Substitutions in an antibody Fv against a PTS EIIA type-4 domain-containing protein

The target is a PTS EIIA type-4 domain-containing protein from Bacillota: MEKRTIIACHGWLAEGFKSSLNLIVGEIPNLQTLNCFVTPEFDIEKSVEKIFSEPDIKNFDIYVFTDIMGGSVNNAFVKQLEKHSFHLFTNINLAMLIDHFLSHEDAEKLFEKIEKGEFRQIFCNHLLHDSSKWSVDDI

The starting Fv, with its heavy and light chains each numbered sequentially, is the first template: VH: EVQLQQSGAELVRAGSSVKMSCKASGYTFTDFNMNWVKQRPGQGLEWIGYINPRKGKTKYNEKFKGKTTLTVDKSSSTAYMQLRSLTSEDSAVYFCARSNGTTRYLAMAYWGQGTTLTVSS VL: DIQMTQTTSSLSASLGDRVTISCRASQDVLNNLNWYQQKPDGTVKLLIYYLNILKSGVPSRFSGSGSGTDYSLTISNLEQEDIATYFCQQNFRGPVTFGGGTKLEIK

This is the structural model for those sequences.
Amino acid sequence: MEKRTIIACHGWLAEGFKSSLNLIVGEIPNLQTLNCFVTPEFDIEKSVEKIFSEPDIKNFDIYVFTDIMGGSVNNAFVKQLEKHSFHLFTNINLAMLIDHFLSHEDAEKLFEKIEKGEFRQIFCNHLLHDSSKWSVDDI
Amino acid sequence: EVQLQQSGAELVRAGSSVKMSCKASGYTFTDFNMNWVKQRPGQGLEWIGYINPRKGKTKYNEKFKGKTTLTVDKSSSTAYMQLRSLTSEDSAVYFCARSNGTTRYLAMAYWGQGTTLTVSS
Amino acid sequence: DIQMTQTTSSLSASLGDRVTISCRASQDVLNNLNWYQQKPDGTVKLLIYYLNILKSGVPSRFSGSGSGTDYSLTISNLEQEDIATYFCQQNFRGPVTFGGGTKLEIK
Repeated sequence: MEKRTIIACHGWLAEGFKSSLNLIVGEIPNLQTLNCFVTPEFDIEKSVEKIFSEPDIKNFDIYVFTDIMGGSVNNAFVKQLEKHSFHLFTNINLAMLIDHFLSHEDAEKLFEKIEKGEFRQIFCNHLLHDSSKWSVDDI
Repeated sequence: EVQLQQSGAELVRAGSSVKMSCKASGYTFTDFNMNWVKQRPGQGLEWIGYINPRKGKTKYNEKFKGKTTLTVDKSSSTAYMQLRSLTSEDSAVYFCARSNGTTRYLAMAYWGQGTTLTVSS
Repeated sequence: DIQMTQTTSSLSASLGDRVTISCRASQDVLNNLNWYQQKPDGTVKLLIYYLNILKSGVPSRFSGSGSGTDYSLTISNLEQEDIATYFCQQNFRGPVTFGGGTKLEIK
């Protein structure tokens, strides 16, 4: 089943992700961005409902990536899980998105990578300044 | 309308096995995981496991590995739970409950009416 | 395993009251907290999922809140049909676990 990806974020962040992905990955088929709340007329609930109302939507393995856990964009897609089958991720970053487009793996594998921390934030100063003494007991 | 109809009450002897059913209707059976939950009298709810009806993949609470087997019949949209080597500790109400999808850890959106199991010595 | 604790096992309130039922997790569950209602006849229904999203058809007098390890279910105008036992449940990590339940009675 062919994948369809939706990146939905506050402001122009989703378009920013697309711009970076095009640079790193190249042209990406079946990618949709949703730039939320960029106009006063924007309605998140209607926009999300419109996506799942498209005639051929059930023909895709659907992946949705949102910016902030528990934010209005994330919650609007969480509500759609009552009616629709898709894979929903939040607190996204560029590394996760690159892996999604370059791997030929299913959603279960992406979830496993997230759980292992493959895309986690790293505080680089600890790696550079205190590499000799990393211990739970020293905290 | 989503409905989960469970099989009737069971009275069985200790040491035997039992298989109970959960017939689903009102949705595409293979789109959602089916969970099973145990409730002993006067006690809370205990998750047994789930089955992904599309792939047949199961996940069990470690407490119930070896005790339980979860299966499905796609053609009848029916989920089954078998309990083996029954003891009095297995006397409980057992629920089937449909999750909101096929990913691992979803809320249990729709519940069956429960099947009462009584294990006699 | 993530332990879910509801220290109040039984609660009495009057019709029209605002009632709060508490739940504590042994670790942060990142909004993966749900609330269920079990009526006296044994039927179980999902009320709230993903911390604070109401299941379709659930009255708006129910609300969920919390952060970190502390979570609450609030009923803002208690009605007779709200007599039930209420369970919190985490679905962040397996095994899925439930709180011990809080039985709500009308004075």

All structures and binding changes here come from computational modelling of the interface, and none is measured.

Q: How would binding shift if the binder took on light Ile53→Phe?

A: It would probably weaken greatly, so the template stays. Light Ile53, in CDR-L2, nestles against the target's helical Asn75, Val78 and Lys79. The mutant cannot be placed reliably on the target, so its contacts are unknown, but a rigid ring may be too bulky here.

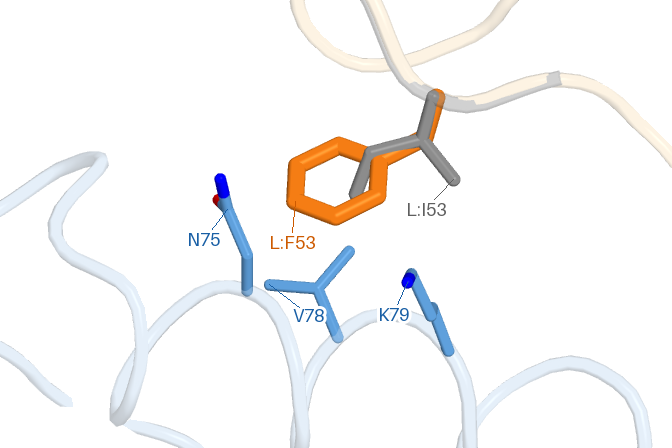
Light Ile53→Phe, laid onto the template's pose by target Asn75, Val78 and Lys79, with the old side chain gray, the new one orange and the target's residues blue. These views use one predicted model apiece and draw its polar contacts as dashes; only those that persist from model to model count as bonds in the text.

Q: Is the heavy Asn100→Asp mutant expected to gain or lose affinity?

A: Likely neither, and the template stays. In CDR-H3, Asn100 grazes target Leu81, while Asp lies against target Glu82. Heavy Thr102 gains a hydrogen bond to target Ser85 and light Lys55 a salt bridge to Glu82, but heavy Lys57 loses its bridge to target Glu108. These changes may cancel out.

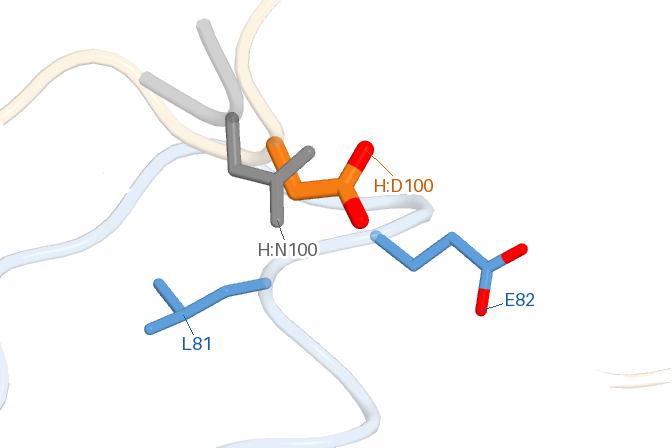
Heavy Asn100→Asp beside target Leu81 and Glu82.

Q: What's the binding verdict on light Asn52→Arg?

A: Indifferent: no real change is predicted, and the substitution is dropped. This CDR-L2 asparagine only brushes target Asn75, and arginine finds no lasting partner despite its reach and charge.

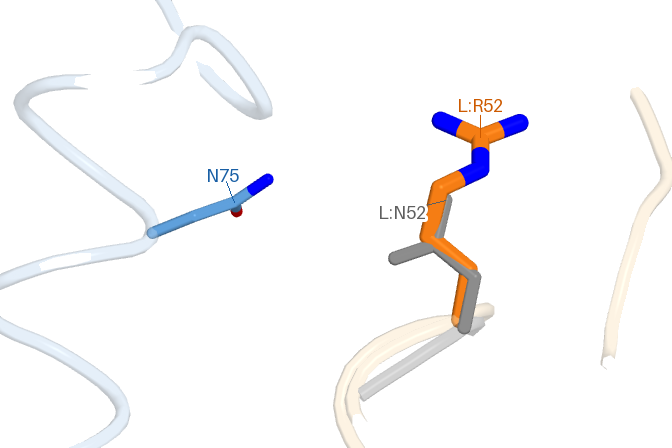
Light Asn52→Arg near target Asn75.

Q: Would swapping the template for the light Asn32→Phe mutant improve binding?

A: Yes, an improvement is predicted, and this becomes the template. Asn32, in CDR-L1, has no stable contact, whereas Phe rests against target Met69, as light Asn31 now does too. Aromatic rings suit methionine's flexible, nonpolar side chain, which plausibly outweighs the lost salt bridge between heavy Lys57 and target Glu108.

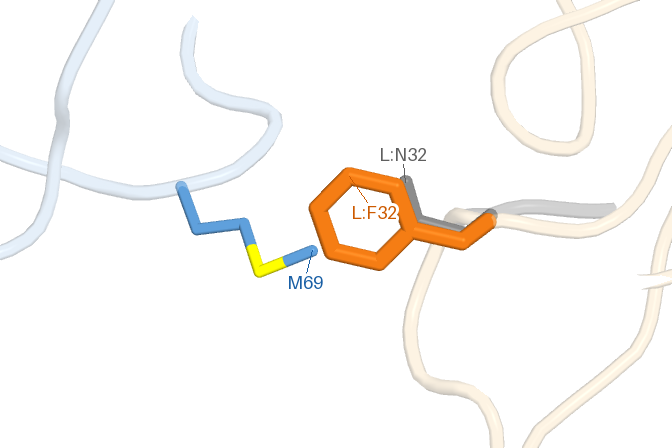
Light Asn32→Phe with target Met69.

Q: How would binding shift with light Leu30→Val?

A: It would likely weaken, so Leu stays. Both side chains reach target Met69 from CDR-L1, but in the mutant light Asn31 no longer does. The shorter, beta-branched valine may change how the loop fits around the methionine.

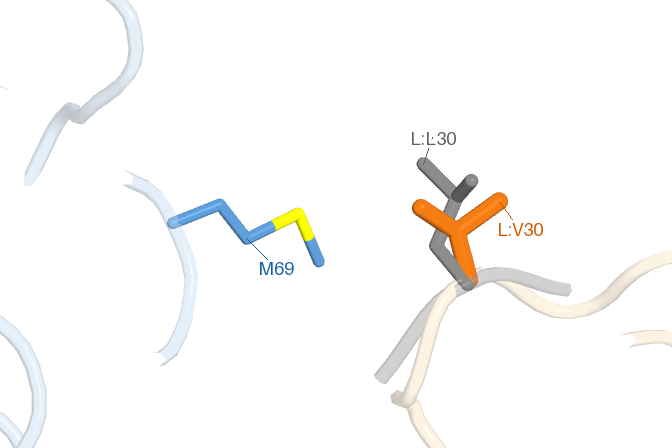
Light Leu30→Val with target Met69.

Q: Is the heavy Thr103→Ser mutant predicted to gain or lose affinity?

A: It is predicted to lose affinity, so Thr stays. This CDR-H3 threonine skims target His87, and serine skims both His87 and Phe86. Such faint contacts do not explain the result.

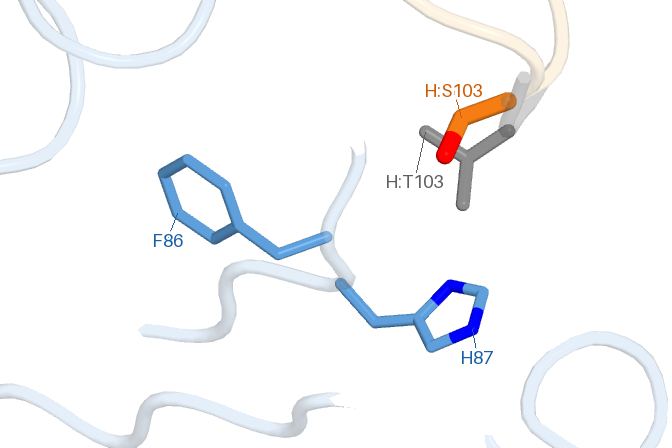
Heavy Thr103→Ser near target Phe86 and His87.

Q: What's the verdict on heavy Thr28→Asp?

A: Unfavorable: weaker binding is predicted, and the template stands. Thr28, in CDR-H1, lies just within reach of target Lys58. Aspartate could in principle pair with that lysine, yet it holds no steady contact. Light Asn31 also leaves target Met69, with no evident link to the substitution.

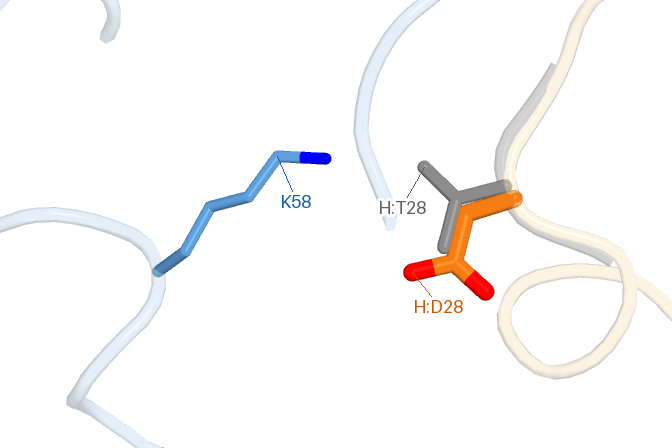
Heavy Thr28→Asp near target Lys58.

Q: Would the heavy Phe32→Trp mutant improve on the template?

A: No, it is a predicted setback and is dropped. Heavy Phe32, in CDR-H1, leans on target His84, and Trp reaches Lys83 as well, while light Lys55 gains a salt bridge to target Glu82. However, heavy Asp31 loses its packing and backbone hydrogen bond with target Ser85, and heavy Arg98 its hydrogen bond to the Glu82 backbone. The larger ring may displace these neighbors.

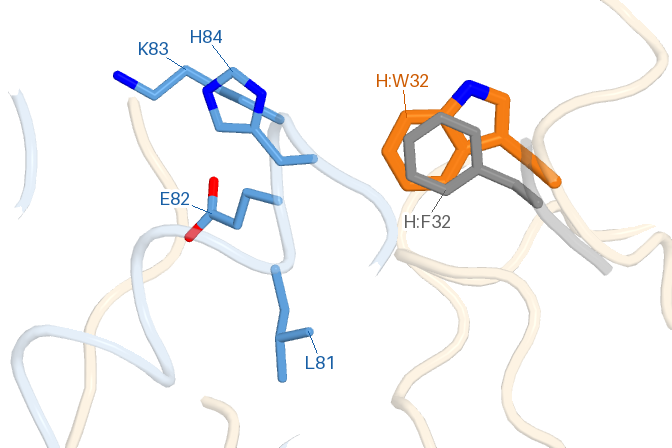
Heavy Phe32→Trp among target Leu81, Glu82, Lys83 and His84.

Q: How would binding shift if the current template took on light Ile53→Phe?

A: It would probably weaken greatly again, so Ile stays. Isoleucine still fits against target Asn75, Val78 and Lys79, and the mutant again has no dependable modelled placement. The phenylalanine now at light position 32 does not rescue it.

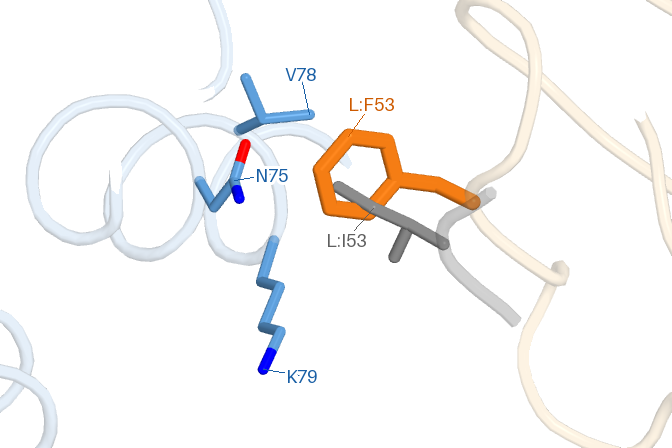
Light Ile53→Phe by target Asn75, Val78 and Lys79.

Q: Is the light Asn31→Phe mutant expected to gain or lose affinity?

A: Likely to gain, and it becomes the template. Asn31 touches only Met69 on the target, while Phe extends from CDR-L1 to Gly70 too. Glycine leaves its backbone exposed, which may give a flat ring somewhere to lie. Light Phe32 loses its own Met69 contact in this model.

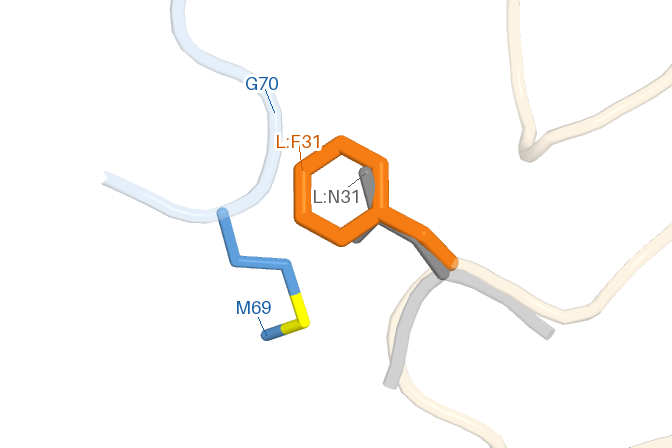
Light Asn31→Phe with target Met69 and Gly70.

Q: What's the binding verdict on heavy Asn100→Leu?

A: Favorable: stronger binding is predicted, and the substitution joins the template. Asn100 by now lies against target Leu81 and Glu82, as does its replacement. Next door, heavy Gly101 gains backbone hydrogen bonds to target Ser85 and the Phe86 backbone, and heavy Phe32 reaches target Lys83. Nonpolar leucine may seat the loop against Leu81 better than Asn or Asp can.

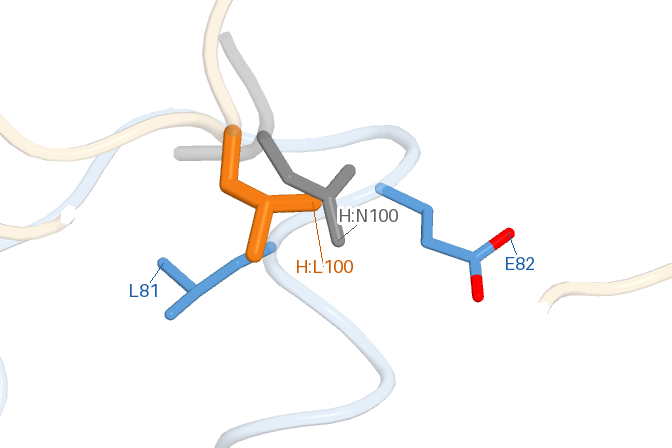
Heavy Asn100→Leu beside target Leu81 and Glu82.

Q: Would swapping the template for the heavy Gly101→Lys mutant improve binding?

A: No, a large setback is predicted, so Gly stays. The backbone of this CDR-H3 glycine hydrogen-bonds to target Ser85 and to the backbones of Leu81 and Phe86. Lysine merely rests against Leu81, and heavy Arg104 loses its salt bridge to target Glu115. A long side chain probably prevents the close approach those hydrogen bonds need.

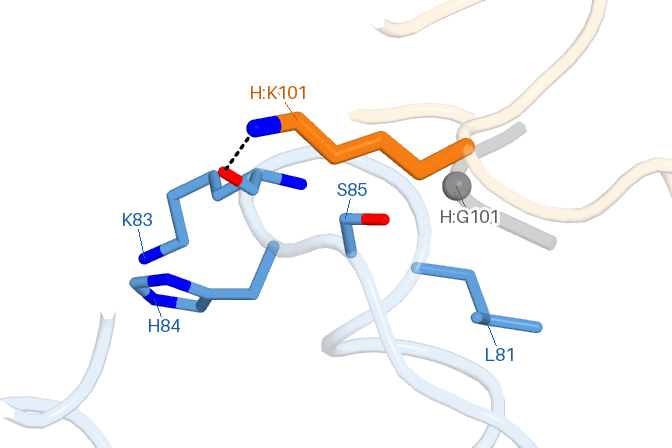
Heavy Gly101→Lys among target Leu81, Lys83, His84 and Ser85.

Q: How would binding shift with light Phe32→Ser?

A: It would likely weaken, so Phe stays. In the current template the ring touches target Met69 again, while serine makes no lasting contact. Heavy Gly101 also loses its bond to target Ser85, and heavy Thr102 its contact with target Leu81. Like the original asparagine, serine seems too small and polar to cover the methionine.

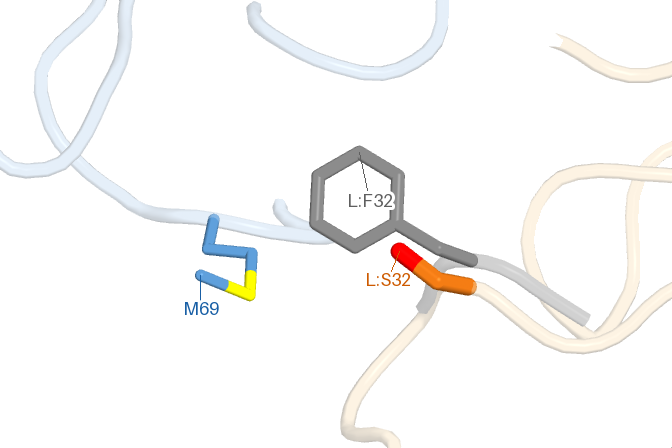
Light Phe32→Ser with target Met69.

Q: Is the heavy Phe32→Tyr mutant predicted to gain or lose affinity?

A: It is expected to lose affinity, and the template stands. Tyrosine trades packing against target Lys83 and His84 for a hydrogen bond to the Lys83 backbone. Salt bridges from heavy Asp31 to target Lys58 and from heavy Arg104 to target Glu115 also vanish. As with Trp, the extra bulk may disturb a close fit.

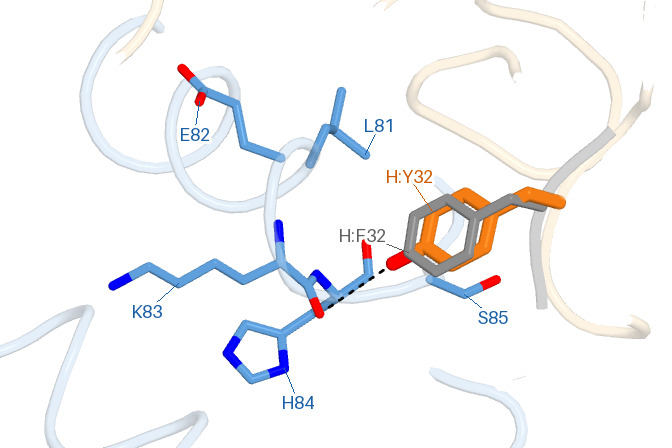
Heavy Phe32→Tyr among target Leu81, Glu82, Lys83, His84 and Ser85.

The best design carries light Asn31→Phe + light Asn32→Phe + heavy Asn100→Leu. Its interface is modelled with confidence, and it is predicted to bind far better than the start: VH: EVQLQQSGAELVRAGSSVKMSCKASGYTFTDFNMNWVKQRPGQGLEWIGYINPRKGKTKYNEKFKGKTTLTVDKSSSTAYMQLRSLTSEDSAVYFCARSLGTTRYLAMAYWGQGTTLTVSS VL: DIQMTQTTSSLSASLGDRVTISCRASQDVLFFLNWYQQKPDGTVKLLIYYLNILKSGVPSRFSGSGSGTDYSLTISNLEQEDIATYFCQQNFRGPVTFGGGTKLEIK

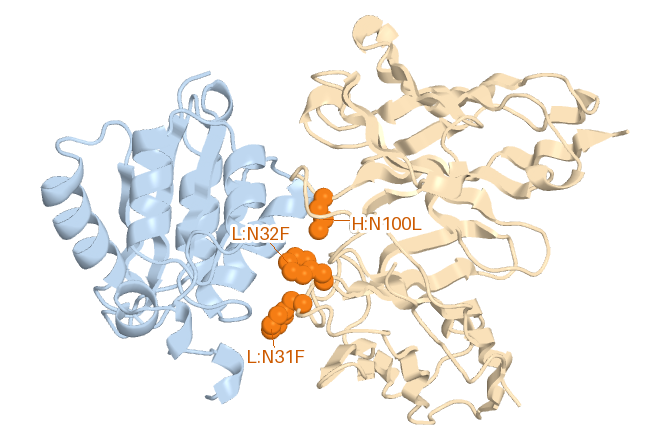
The whole final complex, with the target pale blue, the binder pale orange and the side chains that differ from the start as orange spheres.

The predictions favor nonpolar cover for the target's Met69 and Gly70 loop, supplied by light Leu30, Phe31 and Phe32. Along the target helix from Asn74 to Glu82, they favor aliphatic light Ile53. Light Tyr49, Tyr50 and Ser56 add hydrogen bonds there, though no mutant tests them.

From target Leu81 to Phe86, they favor a close fit, with nonpolar heavy Leu100, heavy Gly101 for backbone hydrogen bonds, and the plain ring of heavy Phe32. Charged residues, also untested, flank this patch: heavy Asp31 pairs with target Lys58, and heavy Arg104 with target Glu108 and Glu115.

The predictions weigh most strongly against Phe at light 53 and Lys at heavy 101. They also disfavor larger aromatics at heavy 32, smaller side chains at light 30, light 32 and heavy 103, and Asp at heavy 28. Added nonpolar surface appears to help where there is room for it and the neighboring hydrogen bonds survive.